# Computed Side-Chain Preferences at a Helix–Strand Surface

## The surface beneath the binder

The binder covers a mixed surface: exposed strand residues, the loops beside them, and one face of a long helix rich in acidic side chains. The target is an Activator of Hsp90 ATPase homologue 1/2-like C-terminal domain-containing protein from the Terrabacteria group, possibly one domain of it. The binder is a 70-residue helical minibinder. Structures and binding effects alike were computed, not measured; however plausible, they remain predictions.

Target sequence: MTVPDAIEREVQIAAPIDRVWALVSEPGWWINEGTIRPHKIEERDGGFAVTDEEHGEFLVRLVDSQEPHAISFGWLVNGDAENNSQNTDESNLVSTVTAFTLEEVDGGTRVRVVESGFATSDRAAEVRQRAYDENTEGWEIELKAAKSHLEGA

Starting binder sequence: SVLDRALDLFAPYVRREGLEGITAAALHEAFRAFIRAQGDPEMAALLRDVYSPRFRFVLRRSVRRRLARQ

Predicted complex (target, then binder):
């Protein structure tokens, strides 16, 4: 087992913590193609259904929230429109937990993301390694997108 | 790996069928259907893993990288 359990990345955003919180606390805000965009969000029993025009529907559960400093979400396995019993066997938060922390610093807000759970999944090691590598690049992209969005207009 | 073999077969299929311009969600469904159609038990096992939200992000990039080699 060589897959690390957690991805960690951070960015410093020149915006007050309350503005950063408004974005980071939205379920599924990171689901995009590198540019922040609005999503359709529907409350469901146990979480939120977040629909992105390009990527489709994701089920996201709020795990913990300590406004304005910390929020974490779990990615749930959704059954898709096809509903499939193989997805009901996950005993934890299904995939990974993504935790955001915000800290006031000189000149703005430091945002740190930690996505964890890669080493503890029952998925094949090659799938876990691929997801770890791709999501590492993904978080770099999404943190830059958040910075651009919040610093610009 | 089994995933790499599946993607090596799927990427040319995407180009051949004219699917390069569809949404990532539609491409994900096409990949699942493609895997089912192969009838290969090793590939069929991937269907459980491709339900992962994480895989939805990576599929399009994996296909695009393979097609860029041409």
């Amino acid at each position: 087992m060589t897959v690390p359990d957690a991805i960690e990345r951070e960015v410093q955003i020149a915006a007050p913590i309350d503005r950063v919180w408004a974005l980071v606390s939205e379920p599924g805000w990171w689901i995009n193609e590198g540019t922040i965009r609005p999503h359709k969000i529907e409350e469901r029993d146990g979480g939120f259904a977040v629909t992105d025009e390009e990527h489709g529907e994701f089920l996201v559960r709020l795990v913990d929230s300590q406004e304005p400093h910390a929020i974490s979400f779990g990615w749930l396995v959704n059954g898709d429109a096809e509903n499939n019993s193989q997805n009901t066997d996950e005993s934890n938060l299904v995939s990974t937990v993504t935790a955001f922390t915000l800290e006031e610093v000189d000149g703005g807000t430091r945002v740190r993301v930690v996505e964890s759970g890669f080493a503890t999944s029952d998925r094949a090691a090659e799938v876990r390694q691929r997801a770890y590598d791709e999501n590492t690049e993904g978080w770099e992209i999404e943190l830059k997108a958040a910075k651009s969005h919040l610093e610009g207009a | 790996s089994v995933l790499d073999r599946a993607l090596d077969l799927f990427a040319p299929y995407v180009r051949r069928e004219g699917l390069e311009g569809i949404t990532a969600a539609a491409l994900h469904e096409a990949f699942r259907a493609f895997i089912r159609a192969q009838g290969d038990p090793e590939m069929a096992a991937l269907l459980r893993d491709v339900y992962s939200p994480r895989f939805r992000f990576v599929l399009r990039r994996s296909v695009r990288r393979r097609l860029a080699r041409q």

On the target, Phe58, Trp75 and Val77 offer nonpolar strand surface, Glu54 and His55 lie at a strand edge, and Glu126 to Glu142 form the helical face. In the starting binder, helix 4 crossed both regions. Its Pro53 packed on target Phe58 and Trp75, and its Arg65 paired with target Glu134 and Glu137. The loop before helix 2, with the start of that helix, lay along Glu54. Each step below made one or more swaps in the best design so far, called the reference.

## Helix 4 across strand and helix

The first step evaluated Pro53→Asn with Arg65→Lys. This binder was predicted to bind more weakly than the reference, which was kept. Both positions are in helix 4: Pro53 had packed on target Phe58 and Trp75, while Arg65 had formed salt bridges with target Glu134 and Glu137. The variant's placement was too uncertain to read new contacts. Lysine keeps the positive charge, so the loss may owe something to polar asparagine on a nonpolar patch, but the swaps were not separated.

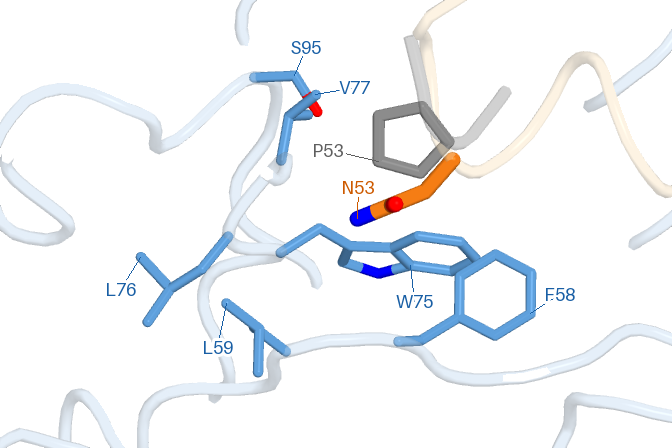
Pro53→Asn in the binder, with target Phe58, Trp75 and Val77 among the residues drawn; old side chain gray, new one orange, target blue. Dashes in these pictures mark polar contacts in a single prediction; the description keeps to bonds found in a majority of the models.

Scoring Thr23→His with Arg65→His suggested poorer predicted binding, and the reference stood. Thr23, in the loop before helix 2, had packed on target Glu54; Arg65 had again bridged Glu134 and Glu137. No reliable pose showed what the histidines did. Histidine is largely uncharged at neutral pH, so weaker pairing with the two glutamates is a possible reason, though Thr23→His may have contributed.

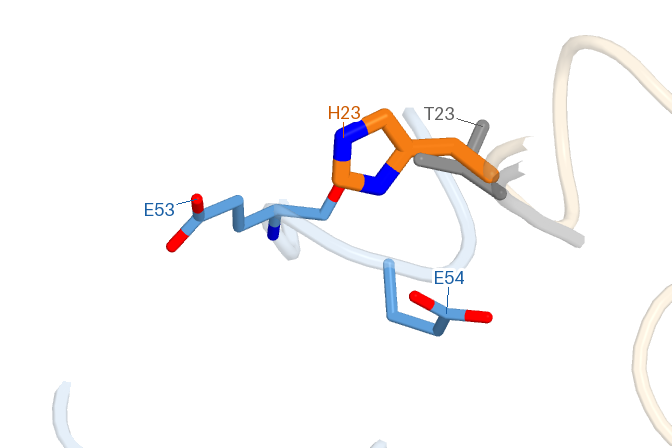
Thr23→His in the binder, laid onto the earlier design's pose, with target Glu53 and Glu54.

Variant Arg56→Pro was annotated as affinity-lowering by the prediction, so it was not carried forward. Arg56, near the start of helix 4, had used its side chain to hydrogen-bond to the backbone of target Glu57 and had packed on Phe58. The new pose was unclear, but proline has no side-chain group able to make that hydrogen bond, which probably contributed to the loss.

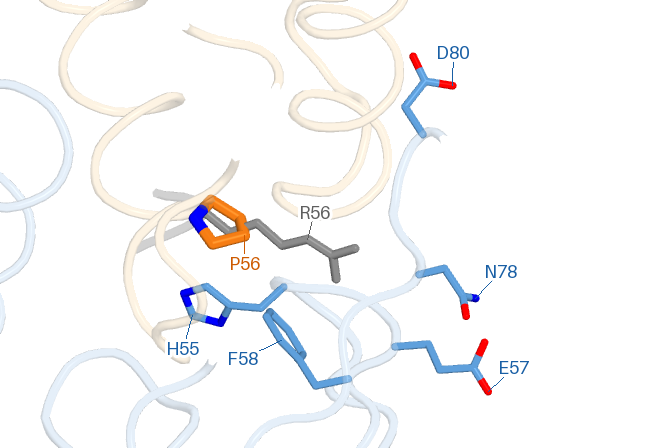
Arg56→Pro in the binder, with target His55, Glu57 and Phe58 among the residues drawn.

## The start of helix 4 and its neighbours

Under the paired swaps Val2→Ala and Arg54→Pro, interaction with the target was predicted to be strongly favoured, and the pair became the reference. Residue 2, in helix 1, had only marginal contact with target Glu126 before and after. Arg54, in helix 4, had bridged Glu115, hydrogen-bonded to Ser95 and Thr96, and packed on Thr96, Phe118, Ala131 and Asn135. Pro54 instead packed on Trp75, Ser95 and Thr96. Elsewhere, Leu3 and Leu46 gained packing on the target helix. A compact, nonpolar side chain may suit the surface near Trp75 better than a long charged one, but the swaps were made together.

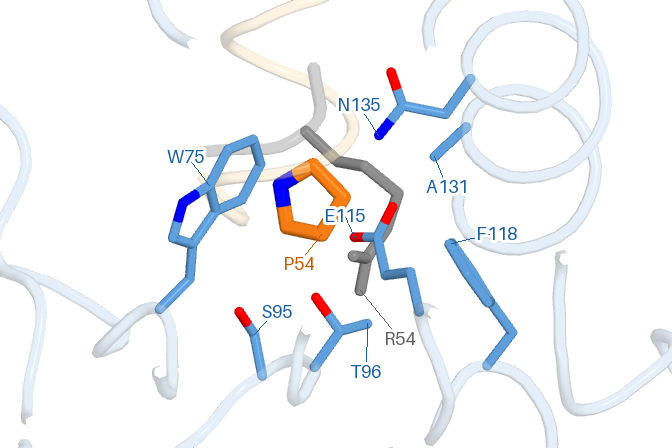
Arg54→Pro in the binder, with target Trp75, Ser95, Thr96 and Glu115 among the residues drawn.

The triple swap Glu29→Phe, Leu46→Tyr and Val58→Ile rendered the binder far less potent at binding the target, by prediction, and the reference was retained. Glu29, in helix 2, had no steady target contact. Leu46, in helix 3, had packed on target Glu126, and Val58, in helix 4, on Glu134 and Asn135. With no dependable pose, new contacts cannot be described. Tyrosine and isoleucine are both larger than what they replaced and may have crowded packed positions; no swap can be singled out.

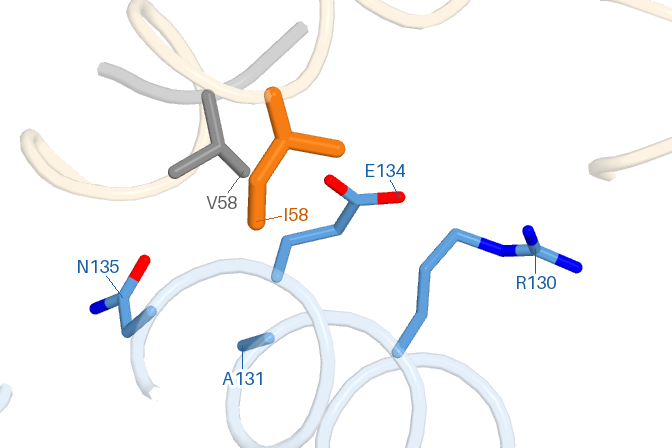
Val58→Ile in the binder, with target Arg130, Ala131, Glu134 and Asn135.

When Ser52→Asp was introduced into the reference, predicted binding to the target was improved, and the swap was carried forward. Ser52, in the loop between helices 3 and 4, had made only marginal contact with target Ser95 and Arg123. Asp52 formed a salt bridge with Arg123 and packed on Val77. Binder Asp49 also gained a salt bridge with Arg123, while Pro54 exchanged packing on Ser95 and Thr96 for Phe118. Opposite charge beside Arg123 is the likely reason.

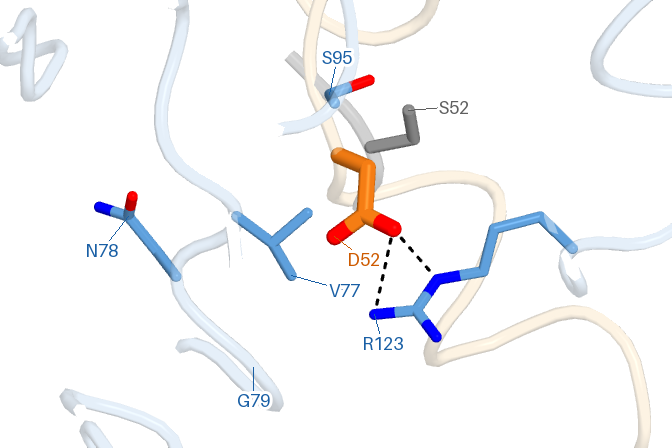
Ser52→Asp in the binder, with target Val77, Ser95 and Arg123 among the residues drawn.

The next step evaluated Tyr51→Ser with Pro53→Ser. This binder was predicted to bind about as strongly as the reference, which stayed unchanged. At the end of helix 3, Tyr51 had packed on target Asn78; Ser51 had no steady contact. Ser53 kept the packing on Phe58 but not that on Trp75, and its backbone hydrogen bond moved from Ser95 to Val77. Its side chain also hydrogen-bonded to the backbone of Val77 and Gly79. These polar contacts may have offset the lost packing.

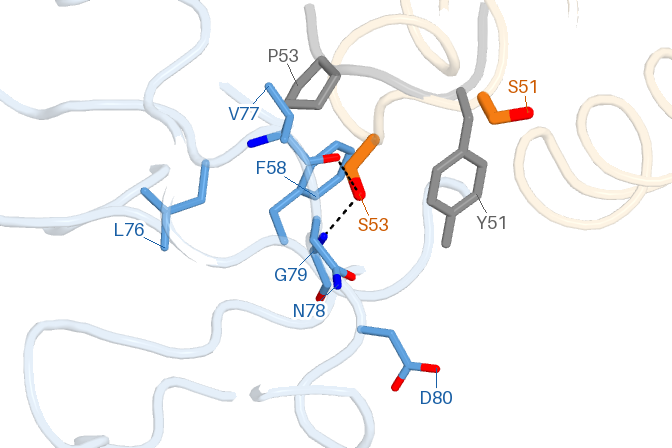
Tyr51→Ser and Pro53→Ser, with the old binder laid onto the new pose and target Phe58, Val77 and Gly79 among the residues drawn.

## The strand edge and the end of helix 3

Scoring Ala25→Pro, Pro53→Ser and Phe57→Gln together suggested far poorer predicted binding, and the reference was kept. Ala25, in helix 2, had shared a backbone–backbone hydrogen bond with target Glu54; Pro25 lost it, though it packed on His55 and Gly56. Ser53 packed only on Phe58. Phe57, in helix 4, had packed on Ile31, His55, Phe58 and Trp75, whereas Gln57 made only marginal contacts. Loss of nonpolar and backbone contacts together is a plausible cause, with no swap isolated.

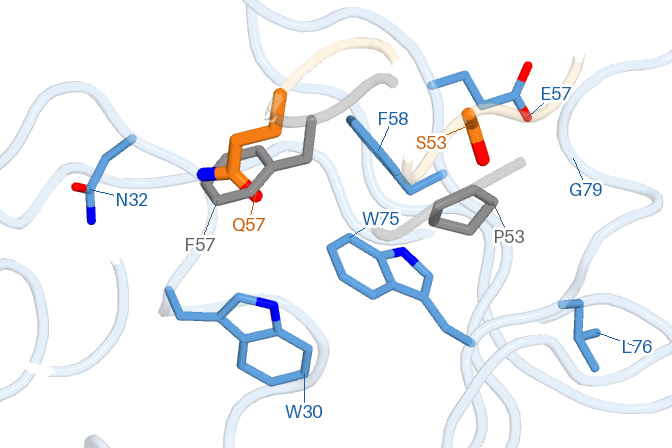
Pro53→Ser and Phe57→Gln in the binder, with target Trp30, Phe58 and Trp75 among the residues drawn.

Variant Leu46→Ala with Arg56→Ala was annotated as strongly affinity-lowering by the prediction, leaving the reference in place. Leu46 had packed on target Glu126, and Arg56 had hydrogen-bonded through its side chain to the backbone of Glu57 while packing on Phe58. The new pose was not reliable. Alanine is too short to replace either side chain's reach, a probable reason, but the two losses cannot be divided.

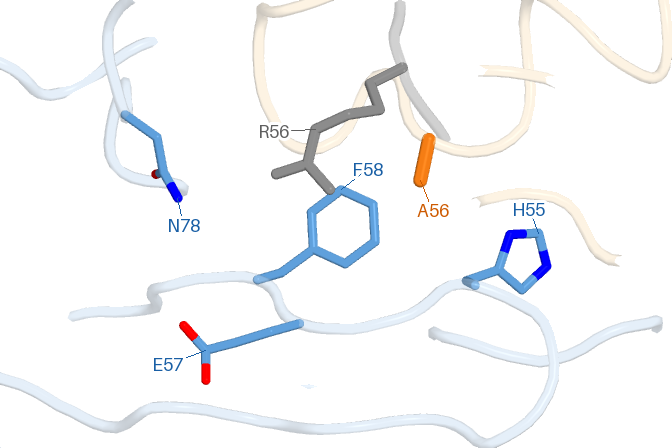
Arg56→Ala in the binder, laid onto the earlier design's pose, with target His55, Glu57, Phe58 and Asn78.

Under the Phe57→Gln variant, interaction with the target was predicted to be disfavoured, and Phe57 remained. Its packing on target Ile31, His55, Phe58 and Trp75 shrank to Phe58 alone. Asp49 also lost its salt bridge with Arg123, while Asp52 gained a hydrogen bond to Ser95. Polar glutamine probably replaced the aromatic packing poorly in this setting.

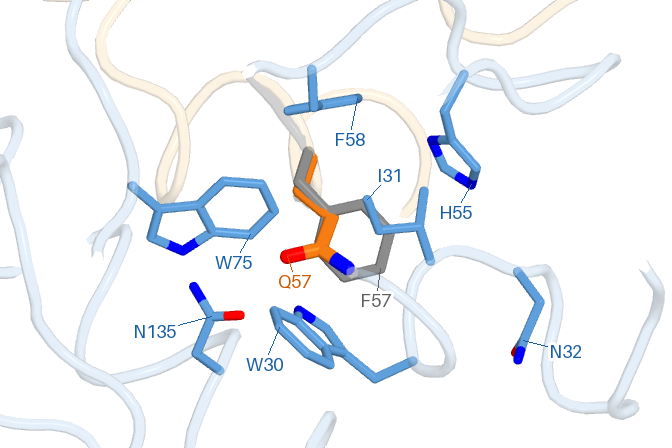
Phe57→Gln in the binder, with target Ile31, His55, Phe58 and Trp75 among the residues drawn.

Tyr51→Arg rendered the binder far less potent at binding the target, according to the prediction, and was not kept. Tyr51 had packed on target Asn78. Arg51 packed instead on target Arg123, placing two positive charges close together. Contacts from Ala2 and Leu3 to the target helix were also lost. Repulsion between like charges is the likeliest contributor.

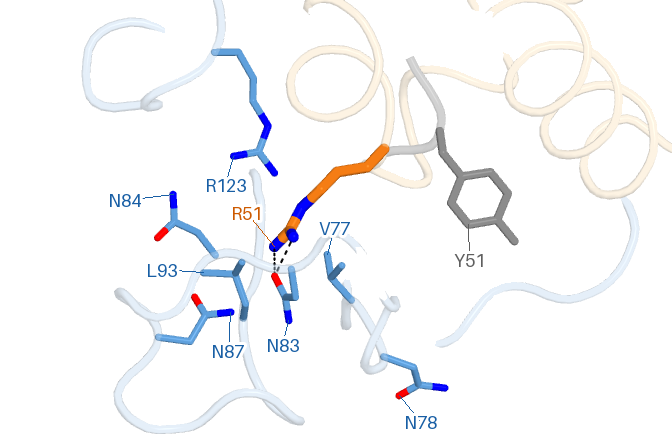
Tyr51→Arg in the binder, with target Asn78, Asn83 and Arg123 among the residues drawn.

## Helix 4 from its start to the acidic face

When Pro54→Asn was introduced into the reference, predicted binding to the target was greatly weakened, so Pro54 stayed. The proline had packed on target Phe118; Asn54 hydrogen-bonded to Ser95, Thr96 and Asn135 instead. Leu46 lost its packing on Glu126, and Asp49 its salt bridge with Arg123. The new polar contacts apparently did not repay the loss of a nonpolar side chain here.

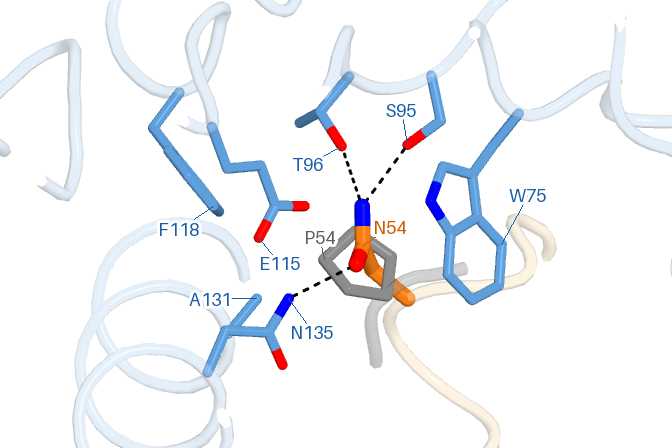
Pro54→Asn in the binder, with target Ser95, Thr96, Phe118 and Asn135 among the residues drawn.

The following step evaluated Arg61→Lys. This binder was predicted to bind more weakly than the reference, which was retained. In helix 4, both side chains hydrogen-bonded to the backbone of target Glu134 and packed on that residue, and both are positively charged. The contacts at this position therefore do not explain the result. Backbone hydrogen bonds from Ala2 to Glu126 and Ala24 to Glu54 disappeared, but their share is uncertain.

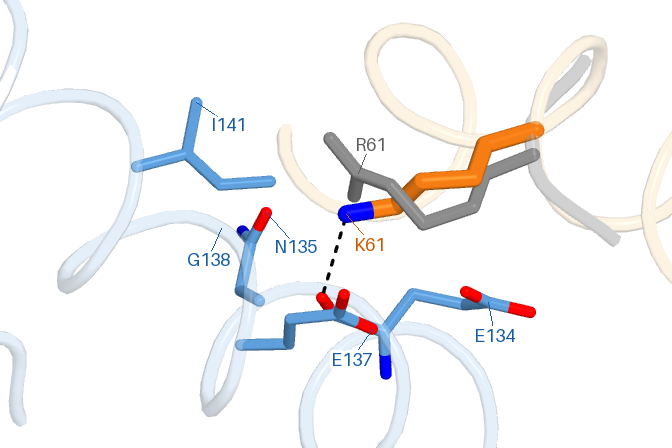
Arg61→Lys in the binder, with target Glu134, Glu137 and Gly138 among the residues drawn.

Scoring Ala25→Leu, Tyr51→Ser and Phe57→Gln together suggested better predicted binding, and all three entered the reference. Leu25 kept the backbone–backbone hydrogen bond with target Glu54 but not the packing on His55. Ser51 had no steady contact, and Gln57 packed only on His55. Arg48 gained a salt bridge with Asp122, and Arg56 a side-chain hydrogen bond to the backbone of His55. Phe57→Gln alone had been predicted to weaken binding, so its partners or the combination presumably compensated; the contacts do not settle which.

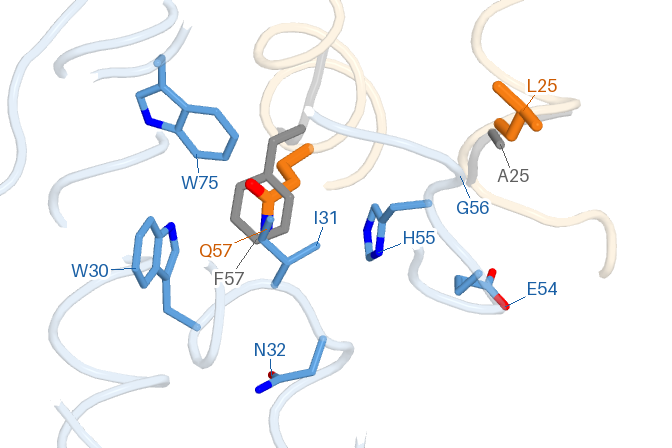
Ala25→Leu and Phe57→Gln in the binder, with target Ile31, Glu54, His55 and Trp75 among the residues drawn.

## The junction of helices 3 and 4

Variant Pro53→Gly was annotated as strongly affinity-lowering by the prediction, and Pro53 was kept. Proline had packed on target Phe58; glycine made only marginal contact with Phe58, Trp75 and Asn78. Pro54 also lost its packing on Val77, and Arg56 its hydrogen bond to the backbone of Glu57. Glycine has no side chain to fill the space, a likely reason for the loss.

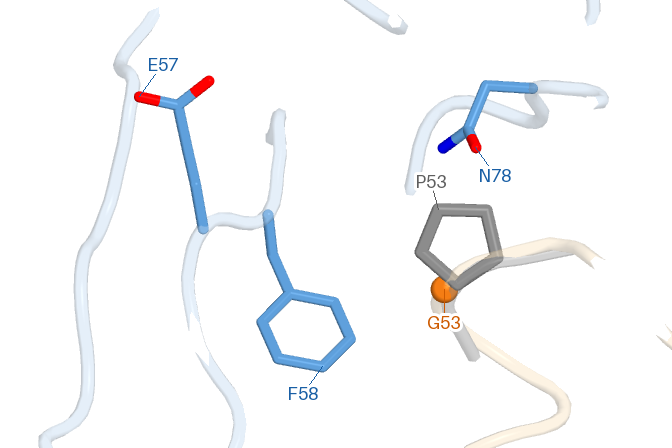
Pro53→Gly in the binder, with target Glu57, Phe58 and Asn78.

Under the Pro53→Leu and Pro54→Trp variant, interaction with the target was predicted to be strongly disfavoured, and both prolines remained. Leu53 packed on target Phe58 and Trp75, a modest gain. Trp54, however, left Trp75 and Val77 for Arg130, Ala131 and Glu134. The bulk of tryptophan may not fit where proline had, though the swaps were not tested apart.

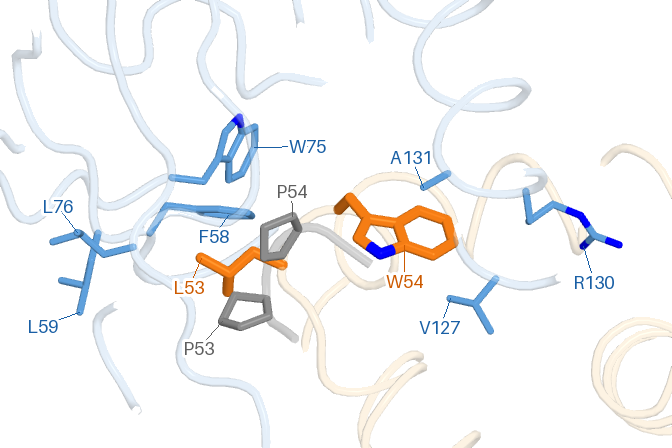
Pro53→Leu and Pro54→Trp in the binder, with target Phe58, Trp75, Arg130 and Ala131 among the residues drawn.

Asp49→Tyr rendered the binder far less potent at binding the target, again by prediction, and the reference was unchanged. Asp49, in helix 3, had packed on target Arg123 and Val127 and hydrogen-bonded through its side chain to the backbone of Ala124. Tyr49 packed on all three residues but lost that hydrogen bond. It also removed a negative charge near Arg123, which probably mattered more than the added packing.

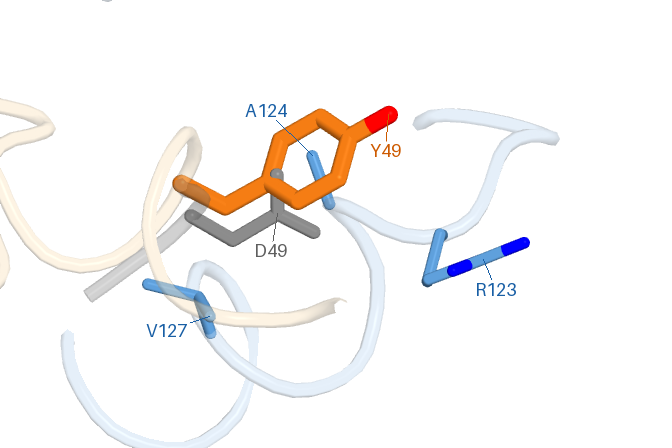
Asp49→Tyr in the binder, with target Arg123, Ala124 and Val127.

When Arg48→Lys, Ser51→Asn and Pro54→Met were introduced into the reference, predicted binding to the target was greatly weakened, and none was kept. Arg48, in helix 3, had bridged Asp122 and packed on Ala81 and Arg123; Lys48 held no steady contact. Residue 51 had none before or after. Met54 kept the packing on Trp75 but lost Val77. The missing salt bridge is a plausible contributor, but the swaps cannot be ranked.

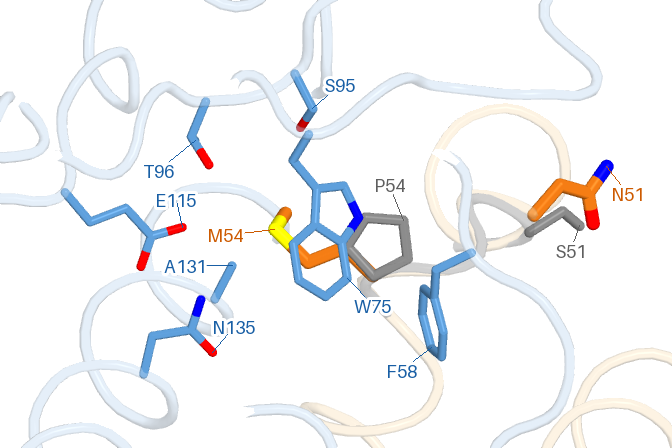
Ser51→Asn and Pro54→Met in the binder, with target Phe58, Trp75 and Ser95 among the residues drawn.

The next step evaluated Phe55→Ile. This binder was predicted to bind far more weakly than the reference, and Phe55 was retained. In helix 4, phenylalanine had packed on target Val127; isoleucine packed on Val127, Arg130 and Ala131. Contacts at the position itself thus do not explain the loss. Asp52 and Pro54 both lost packing on Val77, and Gln57 lost His55, so a disturbed neighbourhood may be involved.

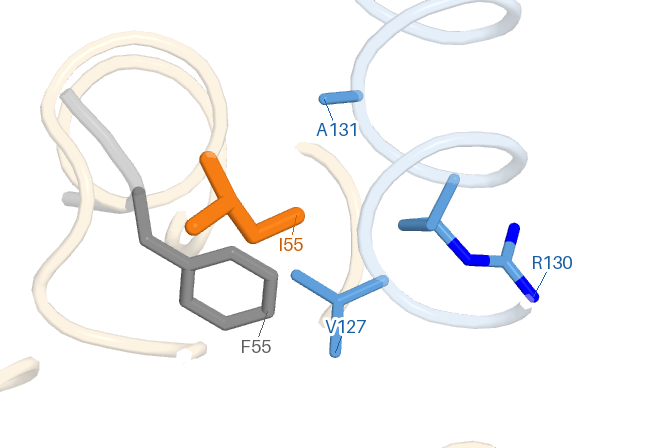
Phe55→Ile in the binder, with target Val127, Arg130 and Ala131.

The best design overall was therefore the reference set by the Ala25→Leu, Tyr51→Ser and Phe57→Gln step. It also carried Val2→Ala, Ser52→Asp and Arg54→Pro, and was predicted to bind far more strongly than the starting binder.

Best design sequence: SALDRALDLFAPYVRREGLEGITALALHEAFRAFIRAQGDPEMAALLRDVSDPPFRQVLRRSVRRRLARQ

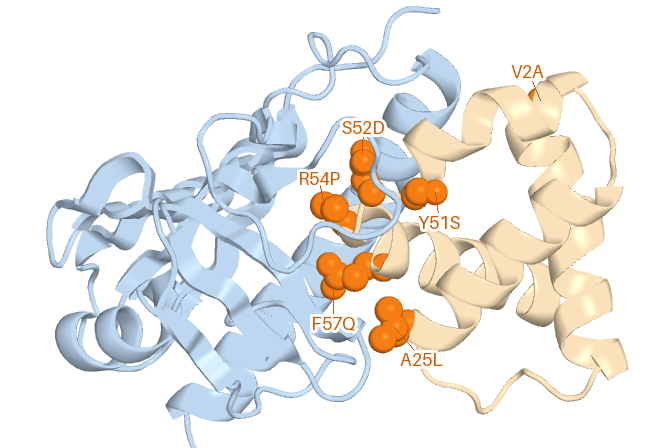
The whole complex, with the target pale blue, the binder pale orange, and side chains that differ from the starting design shown as orange spheres.

## What this target wants from a binder

The predictions favor a compact, nonpolar start to helix 4, set against target Phe58, Trp75 and Val77. Proline at 54 is the best-supported choice: asparagine alone was far worse, and tryptophan and methionine appeared only in losing combinations. Proline is also favored at 53 over glycine; serine there was tolerated once, alongside Tyr51→Ser. Phenylalanine at 55 is preferred to isoleucine, for reasons the contacts leave open.

Around target Arg123, the binder should present negative charge. Aspartate at 52 and 49 served this purpose, and arginine at 51 is best avoided. Serine at 51 was acceptable in two combinations without touching the target. Arg48 can pair with target Asp122, although its replacement was tested only alongside other swaps.

Along the strand edge, Arg56 should keep the side chain that reaches the target's backbone. Position 57 depends on context: glutamine was unfavorable alone but acceptable with Leu25 and Ser51. Proline at 25 is a doubtful choice, having lost the backbone hydrogen bond to Glu54 in a losing combination.

Against the target's acidic helix, arginine is favored at 61 over lysine, and probably at 65, where lysine and histidine were each tried only in losing pairs. Leu46 and Val58 are sensible to keep, on similarly shared evidence. Overall, the predictions favor small nonpolar side chains at the strands, acids near Arg123 and arginines facing the glutamates.